The target is a DUF5069 domain-containing protein from Verrucomicrobiota. The site is a mostly helical surface, rich in charged side chains, and the binder is a nanobody of 126 residues.

Target sequence: MRHLGSKGSWCRVEALVPRVQCWLQVALTEFLPGFNYKYMSEIIYPRSPRETMSGWVYLPRFVDKIRLHLAGKLPPDYQHNFTKGFDGSWLQAAGVTAEQMIEVVKNSVTDGQVADWVAKNIKKSDAEKTAFRDFVLKRGTEGGEITERLNMRKKESGLEHRNDITTFVDYIDADEKRI

Starting nanobody: DVQLVESGGGLVQAGGSLRVSCAASGRRIRRYIFGWFRQAPGKEREFVAAIRWFDGKTYYADSVKGRFTISRDSAKNTVYLQMNSLKPEDTAVYYCAAMLSEQSDYPGDAEGYYYWGQGTQVTVSS

In silico complex, binder last:
């Protein structure tokens, strides 16, 4: 699974490459052994919600979404929920506004720079970070309306037979083909 | 991303019938509600009908209920609007649009729709 920053395909320059040029590029692919055209149009997903940065689960995924948003490359279905859901939960737990975090990522080049800012400026205990981690990793197991919502998402994605999907994090990873 | 292409518009006599189509392509089609909207010259865009893809639940504006039928063909990834008993006031550009089913219980609000087709002209003559 590739993440933000994948390179290597001139047919993958979306809005700038006409369809005719893409067909010519496909023909050149056949004359260059080892160049696999099928993988040139790979969808770029943000990282798994399970990944951790500065002791915060989910944060690498949110940083990826911000980078894609700033580049104008966050897919519309992800753009609709940007800064809401788990994004919003992290913002609330960290005590940071969406505008502030977007500015932090905008002014950073590397994950290390973002992680350093978070470590320096977010004054939350390990217990608070653990509470957030538990909330994220167990979301969907609460029963009632929340579990019903998870089950509906599974139906919408054709995953209703997957008994290994018991949380929203499981669902996201399955829907994005990591599991 | 979802792409929507309408077809089937044209000129029809009052009292006649016409079917417009919306071909959908892209990722995660099952997660969307697909809607038809229309806009007559000098008027605001108005909701016509919608269908939720995964279970086929339908929604209609009062002005078209009983005359128009929305449906889908899963094999062709196509949404249809069958328009019967057409009236001159049905004359408009008809737009296909898509919204995430998780986003709203009311598909009549155009602001909830993120993907839009280019539209197809339907003209009903007296």
């Amino acid at each position: 699974m590739r993440h933000l920053g994948s390179k290597g395909s001139w047919c993958r320059v979306e809005a700038l490459v006409p369809r005719v040029q893409c067909w010519l590029q496909v023909a050149l692919t056949e004359f260059l052994p080892g160049f696999n055209y099928k993988y040139m149009s790979e969808i770029i997903y943000p990282r798994s919600p399970r990944e951790t940065m500065s002791g915060w689960v989910y944060l690498p995924r949110f940083v990826d979404k911000i980078r894609l948003h700033l580049a104008g490359k966050l897919p519309p279905d992800y753009q609709h929920n940007f800064t809401k859901g788990f994004d919003g939960s992290w913002l609330q737990a960290a005590g940071v506004t969406a505008e502030q975090m977007i500015e932090v990522v905008k002014n950073s080049v590397t994950d290390g720079q973002v992680a350093d800012w978070v470590a320096k400026n977010i004054k939350k205990s390990d217990a608070e970070k653990t509470a957030f981690r538990d909330f994220v990793l167990k979301r969907g197991t609460e029963g009632g309306e929340i579990t019903e919502r998870l089950n509906m998402r599974k139906k919408e994605s054709g995953l209703e037979h997957r008994n290994d999907i018991t949380t929203f994090v499981d669902y996201i990873d399955a829907d994005e083909k990591r599991i | 991303d979802v792409q929507l292409v309408e077809s089937g518009g044209g000129l029809v006599q009052a009292g006649g019938s016409l079917r417009v189509s919306c071909a959908a392509s892209g990722r995660r089609i099952r997660r969307y509600i697909f809607g038809w909207f229309r806009q007559a010259p000098g008027k605001e865009r108005e909701f016509v009908a919608a269908i939720r893809w995964f279970d086929g639940k339908t929604y209609y504006a009062d002005s078209v209920k009983g005359r128009f039928t929305i449906s889908r063909d899963s094999a062709k990834n196509t949404v249809y609007l069958q328009m019967n008993s057409l009236k001159p006031e049905d004359t408009a550009v008809y737009y296909c649009a898509a919204m995430l089913s998780e986003q709203s219980d009311y598909p009549g609000d155009a602001e909830g729709y993120y993907y839009w087709g280019q539209g197809t002209q339907v003209t009903v003559s007296s």

Residues are numbered sequentially along each chain, without an antibody numbering scheme. The site includes target residues P76 to N81, M152 to E160, Y171 and D175. All structures and binding changes described here are computational predictions, not experimental observations. Each candidate is made from, and compared with, the current lead, which is initially the starting nanobody.

The first candidate carries Y114F and Y115G in the binder's CDR3, where both tyrosines rest against target P76. This pair tends to leave predicted binding alone, so the lead is unchanged. F114 keeps P76 and reaches target H80, G115 makes no lasting contact, and binder R31 gains a salt bridge to target D77. The ring at 115 appears dispensable, although the new contacts could mask its loss.

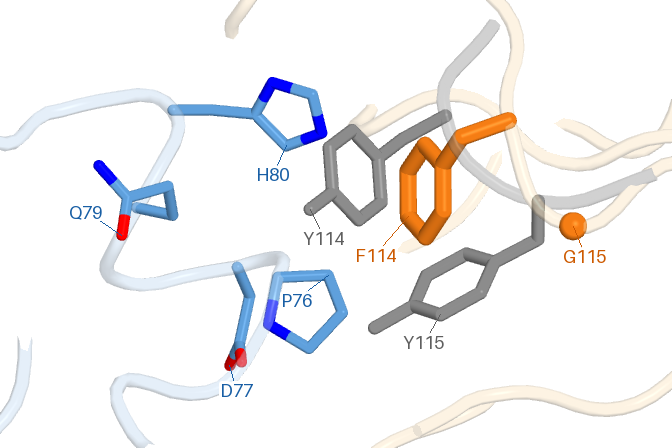
Y114F and Y115G near target P76, D77 and H80, with old side chains in gray, new ones in orange and target residues in blue. Throughout, dashed lines are the polar contacts of just the one model drawn; the text follows the consensus of the predictions, so the two can differ.

The next candidate combines R28Y in CDR1 with S101K in CDR3. R28 forms salt bridges with target D77 and D175, and both packs against and hydrogen-bonds to target Y78; S101 hydrogen-bonds to target E156. The prediction is a probable impairment of binding. No reliable pose emerges. Tyrosine cannot replace arginine's charge, and lysine may be too long for the serine's place, so either mutation could be responsible.

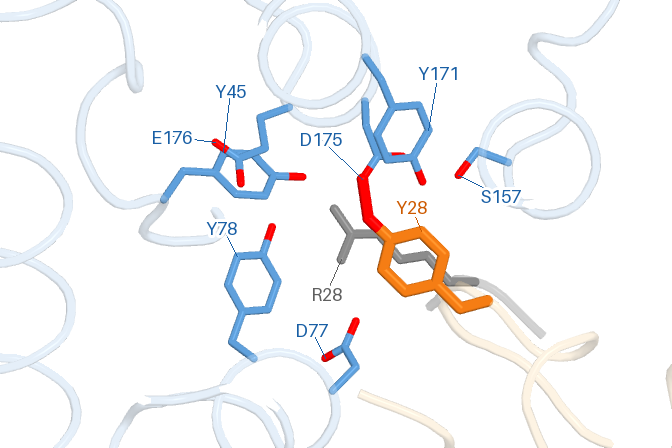
R28Y among target D77, Y78 and D175.

Q103E alters a CDR3 glutamine that lies against target H80 and hydrogen-bonds to it. The model reports impaired binding, and the candidate's placement is uncertain. Since glutamate has nearly the shape of glutamine, the likely difficulty is the added negative charge, next to the binder's own E102.

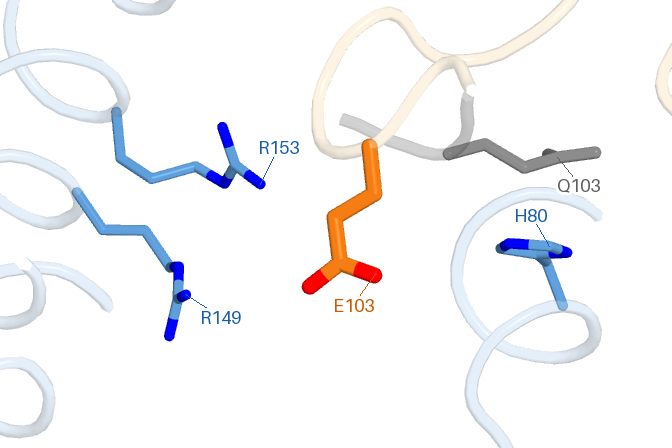
Q103E laid onto the lead's pose, near target H80, R149 and R153.

R28Y and R31Y together replace CDR1 arginines with aromatic rings. R28 pairs with target D77 and D175, while R31 pairs with D175, leans on target E156 and sits near the like charge of target R153. The expectation is that these mutations weaken binding. The new contacts cannot be assigned with confidence. Removing positive charge opposite the aspartates is a plausible cause, but the share of each position is unknown.

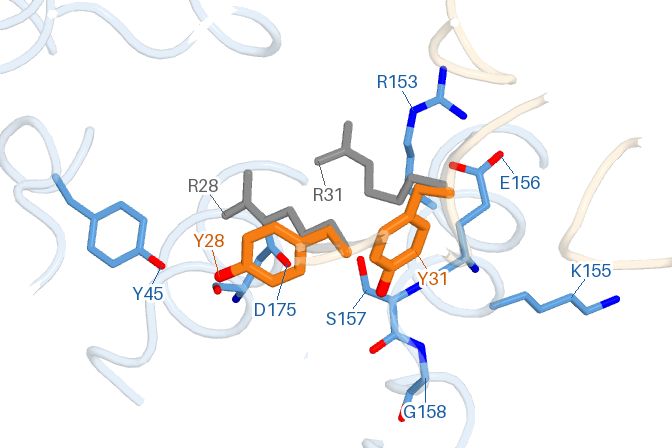
R28Y and R31Y laid onto the lead's pose, near target R153, E156 and D175.

Y115D puts an acid in place of the CDR3 ring that rests on target P76. Relative to the current lead, predicted affinity is about maintained, and the mutation is not carried forward. D115 has no stable partner, and binder Y114 loses contact with P76. Meanwhile, binder R27 and Q103 gain hydrogen bonds to target Y45 and N81, respectively. Packing at P76 seems either to matter little or to be easily compensated.

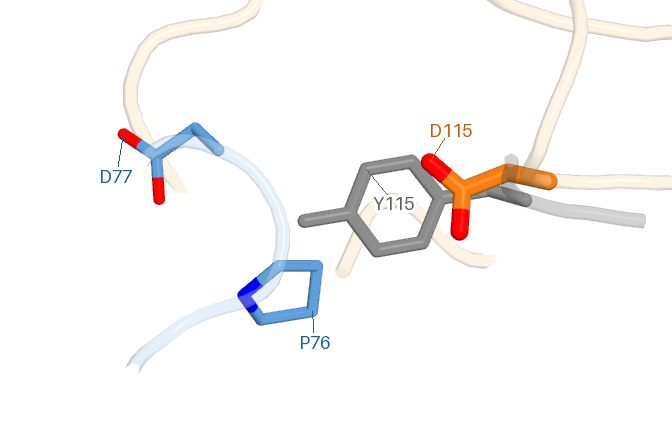
Y115D beside target P76 and D77.

Another candidate joins F54S in CDR2 to E102G in CDR3. F54 lies against target M152 and E156. E102 hydrogen-bonds to target N81 and packs along target R153 in a salt bridge, though it is also close to the negative E156. Under these mutations, computed binding is worse, and no dependable pose is found. Shrinking the side chains presumably sacrifices both nonpolar packing and charge pairing, and the two costs cannot be separated.

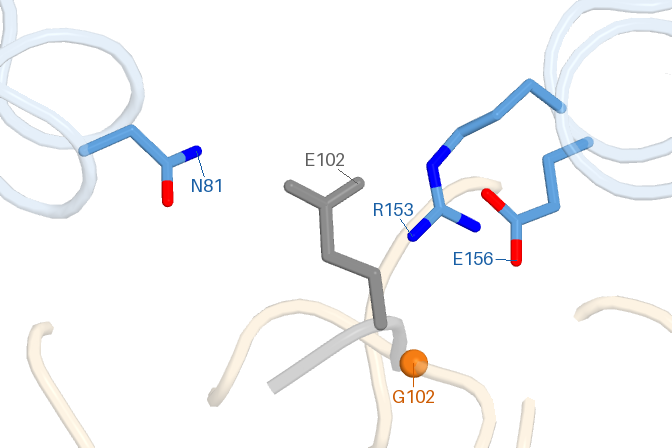
E102G laid onto the lead's pose, with target N81, R153 and E156.

Consider E102D, which keeps the charge facing target N81 and R153 but shortens the side chain by one methylene group. It tends to worsen predicted binding. The bound arrangement is unresolved, but the result suggests that charge alone is insufficient: the carboxylate may need the reach of glutamate to meet its partners.

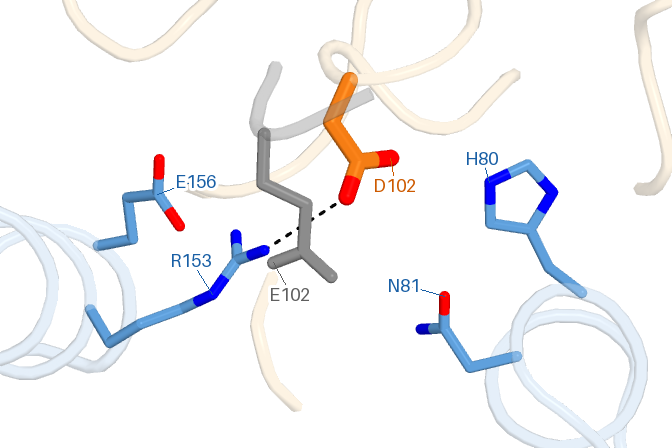
E102D with target H80, N81, R153 and E156.

R28M and Y115L place nonpolar side chains where the binder meets target D77, Y78 and D175 through arginine, and target P76 through tyrosine. The modelled effect is a probable impairment, with no trustworthy pose to inspect. Because position 115 tolerates glycine and aspartate, suspicion falls on the lost charge at 28, although neither mutation is tested alone.

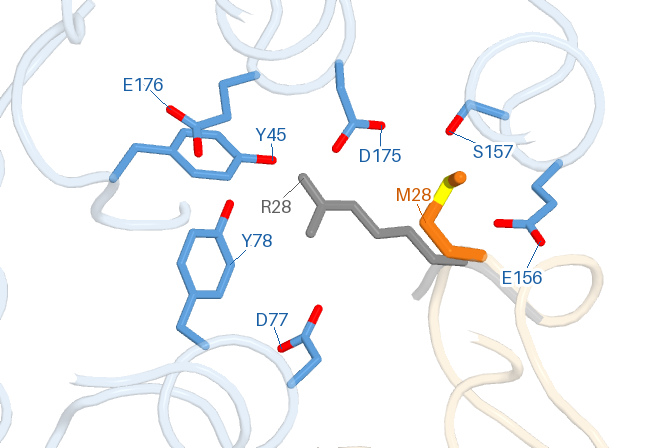
R28M laid onto the lead's pose, among target D77, Y78 and D175.

Y114N and Y115D exchange both tyrosines on target P76 for small polar residues. The model returns essentially unaltered binding, so the starting nanobody remains the lead. N114 touches target H80 and hydrogen-bonds to it, while D115 makes no persistent contact. Binder R28 trades its hydrogen bond with target Y78 for one with Y45, and binder R31 gains a salt bridge to target D77. Neither aromatic ring appears essential.

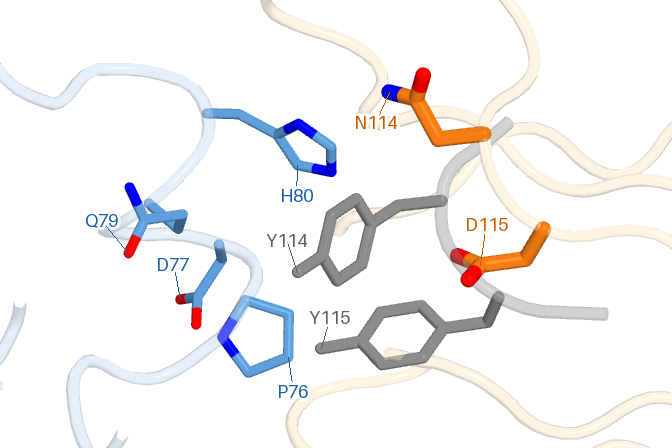
Y114N and Y115D near target P76, D77 and H80.

The next mutations are R31K and Y114F. R31 bridges to target D175 while lying against E156 and close to R153, and Y114 rests on target P76. The prediction is that the pair greatly strengthens binding, and this candidate becomes the current lead. K31 keeps the D175 salt bridge, gains a hydrogen bond to target Y171, and no longer presses on E156 or approaches R153. F114 packs against both P76 and target H80. Lysine may preserve the useful attraction while easing repulsion from R153. The earlier neutral result with Y114F fits that reading, but it included Y115G, so the gain must be assigned to the pair.

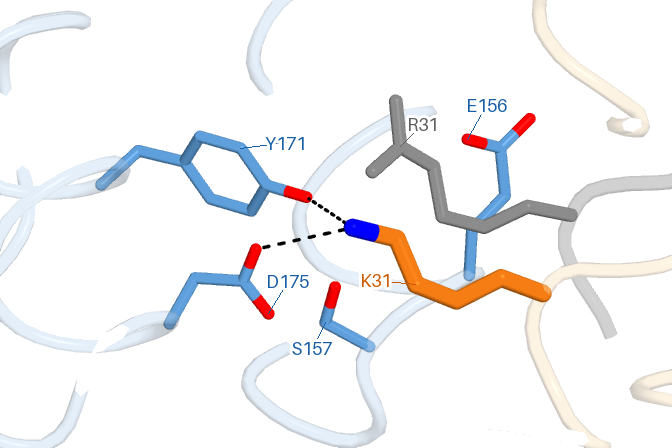
R31K with target E156, Y171 and D175.

R30L changes another CDR1 arginine. In the new lead, R30 hydrogen-bonds to the backbone of target K155, lies against E156 and G158, and forms a salt bridge with E160. Following the mutation, predicted affinity decreases. L30 still packs against target E156 and S157, but the polar interactions are gone, which suggests that nonpolar contact is a poor substitute for them.

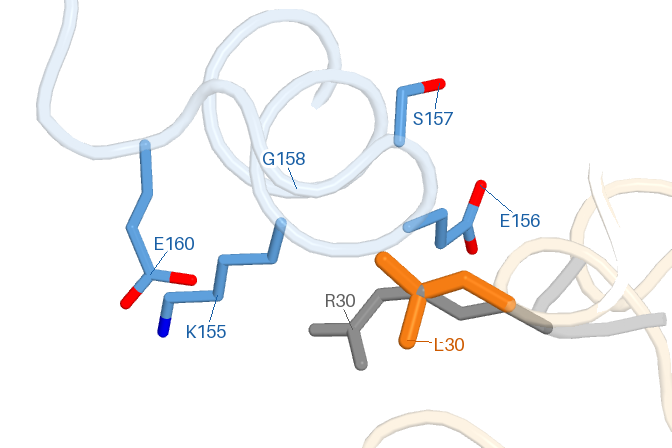
R30L beside target K155, E156, S157, G158 and E160.

F54E and E102D alter the ring that now covers target M152, K155 and E156, and the glutamate paired with target R153. Under this combination, modelled binding is far worse, and the complex has no well-defined pose. E102D was already unfavorable in the starting nanobody. F54E may add to the damage by bringing an acid up to E156, though its own effect is not isolated.

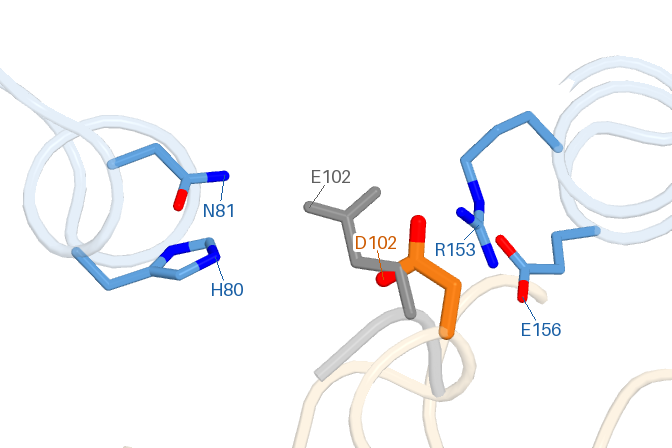
E102D laid onto the lead's pose, near target N81, R153 and E156.

Now consider Q103L, at a glutamine that in the current lead simply rests on target H80. It tends to leave predicted binding unchanged and is not retained. L103 only grazes the histidine. Taken with Q103E, this suggests that close contact here matters less than avoiding a negative charge.

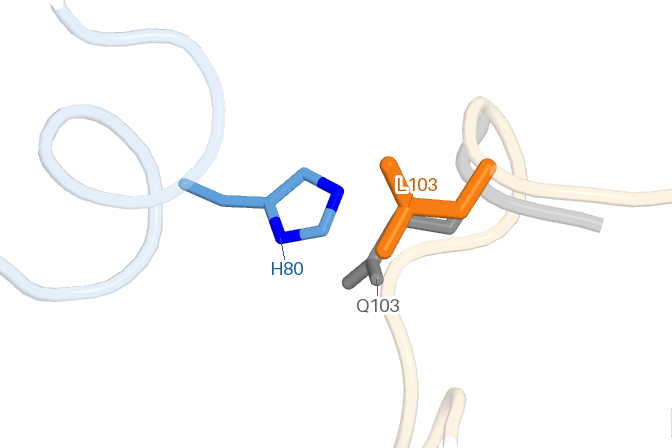
Q103L beside target H80.

F114L replaces the ring lying against target P76 and H80 with a smaller, branched side chain. The computed verdict is a probable improvement, and the candidate becomes the current lead. L114 makes only glancing contact with target P76, D77 and H80, so the contacts do not explain the gain.

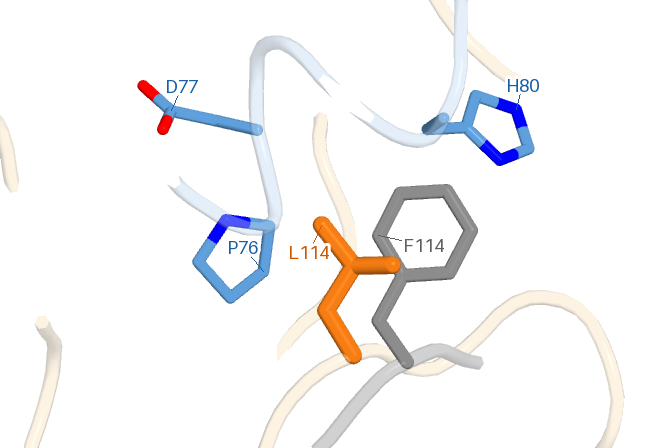
F114L near target P76, D77 and H80.

R28Y and R30I both remove charge from CDR1. R28 engages target D77, Y78 and D175, including the D175 backbone, while R30 holds target E160 and the K155 backbone. The model gives severely impaired binding, without a credible pose. Loss of salt bridges and hydrogen bonds is the likely reason, in keeping with the other candidates that replace either arginine.

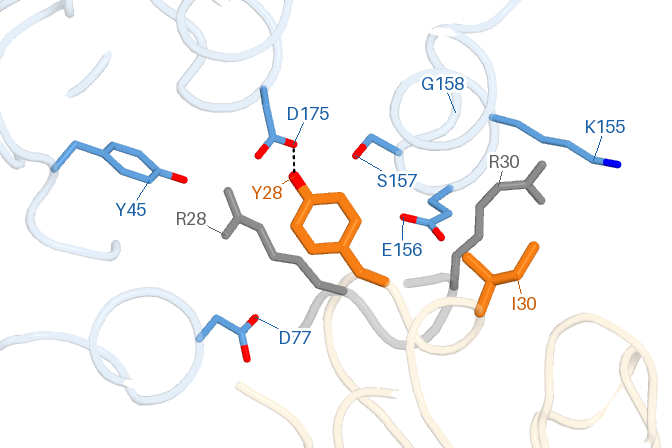
R28Y and R30I with target D77, K155, E156 and D175.

The best design overall carries R31K and Y114L relative to the starting nanobody, and it is predicted to bind far better, with a confidently modelled interface.

Final sequence: DVQLVESGGGLVQAGGSLRVSCAASGRRIRKYIFGWFRQAPGKEREFVAAIRWFDGKTYYADSVKGRFTISRDSAKNTVYLQMNSLKPEDTAVYYCAAMLSEQSDYPGDAEGYLYWGQGTQVTVSS

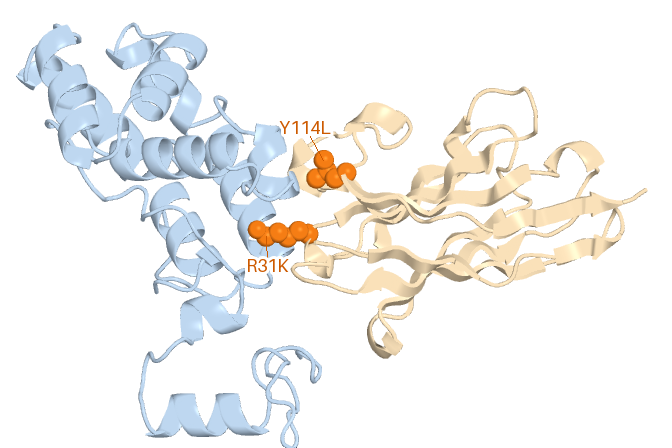
The whole final complex, with the target in pale blue, the binder in pale orange and the side chains from R31K and Y114L as orange spheres.

For this target, the predictions favor a positively charged CDR1 facing the acidic residues of the site. Binder R28 reaches target D77, Y78 and D175, binder R30 reaches target E160 and the K155 backbone, and binder K31 meets target Y171 and D175. They also favor a full-length glutamate at binder position 102, opposite target N81 and R153. The best design retains aromatic F54 against target M152, K155 and E156, and small, polar S101 against E156, although neither position is varied alone.

Elsewhere in CDR3 the predictions are more permissive: position 114 does best with leucine, 115 needs no ring, and 103 accepts glutamine or leucine. The changes to avoid are neutralizing the CDR1 charges, shortening the acid at 102, and introducing an acid at 103 or, less certainly, at 54.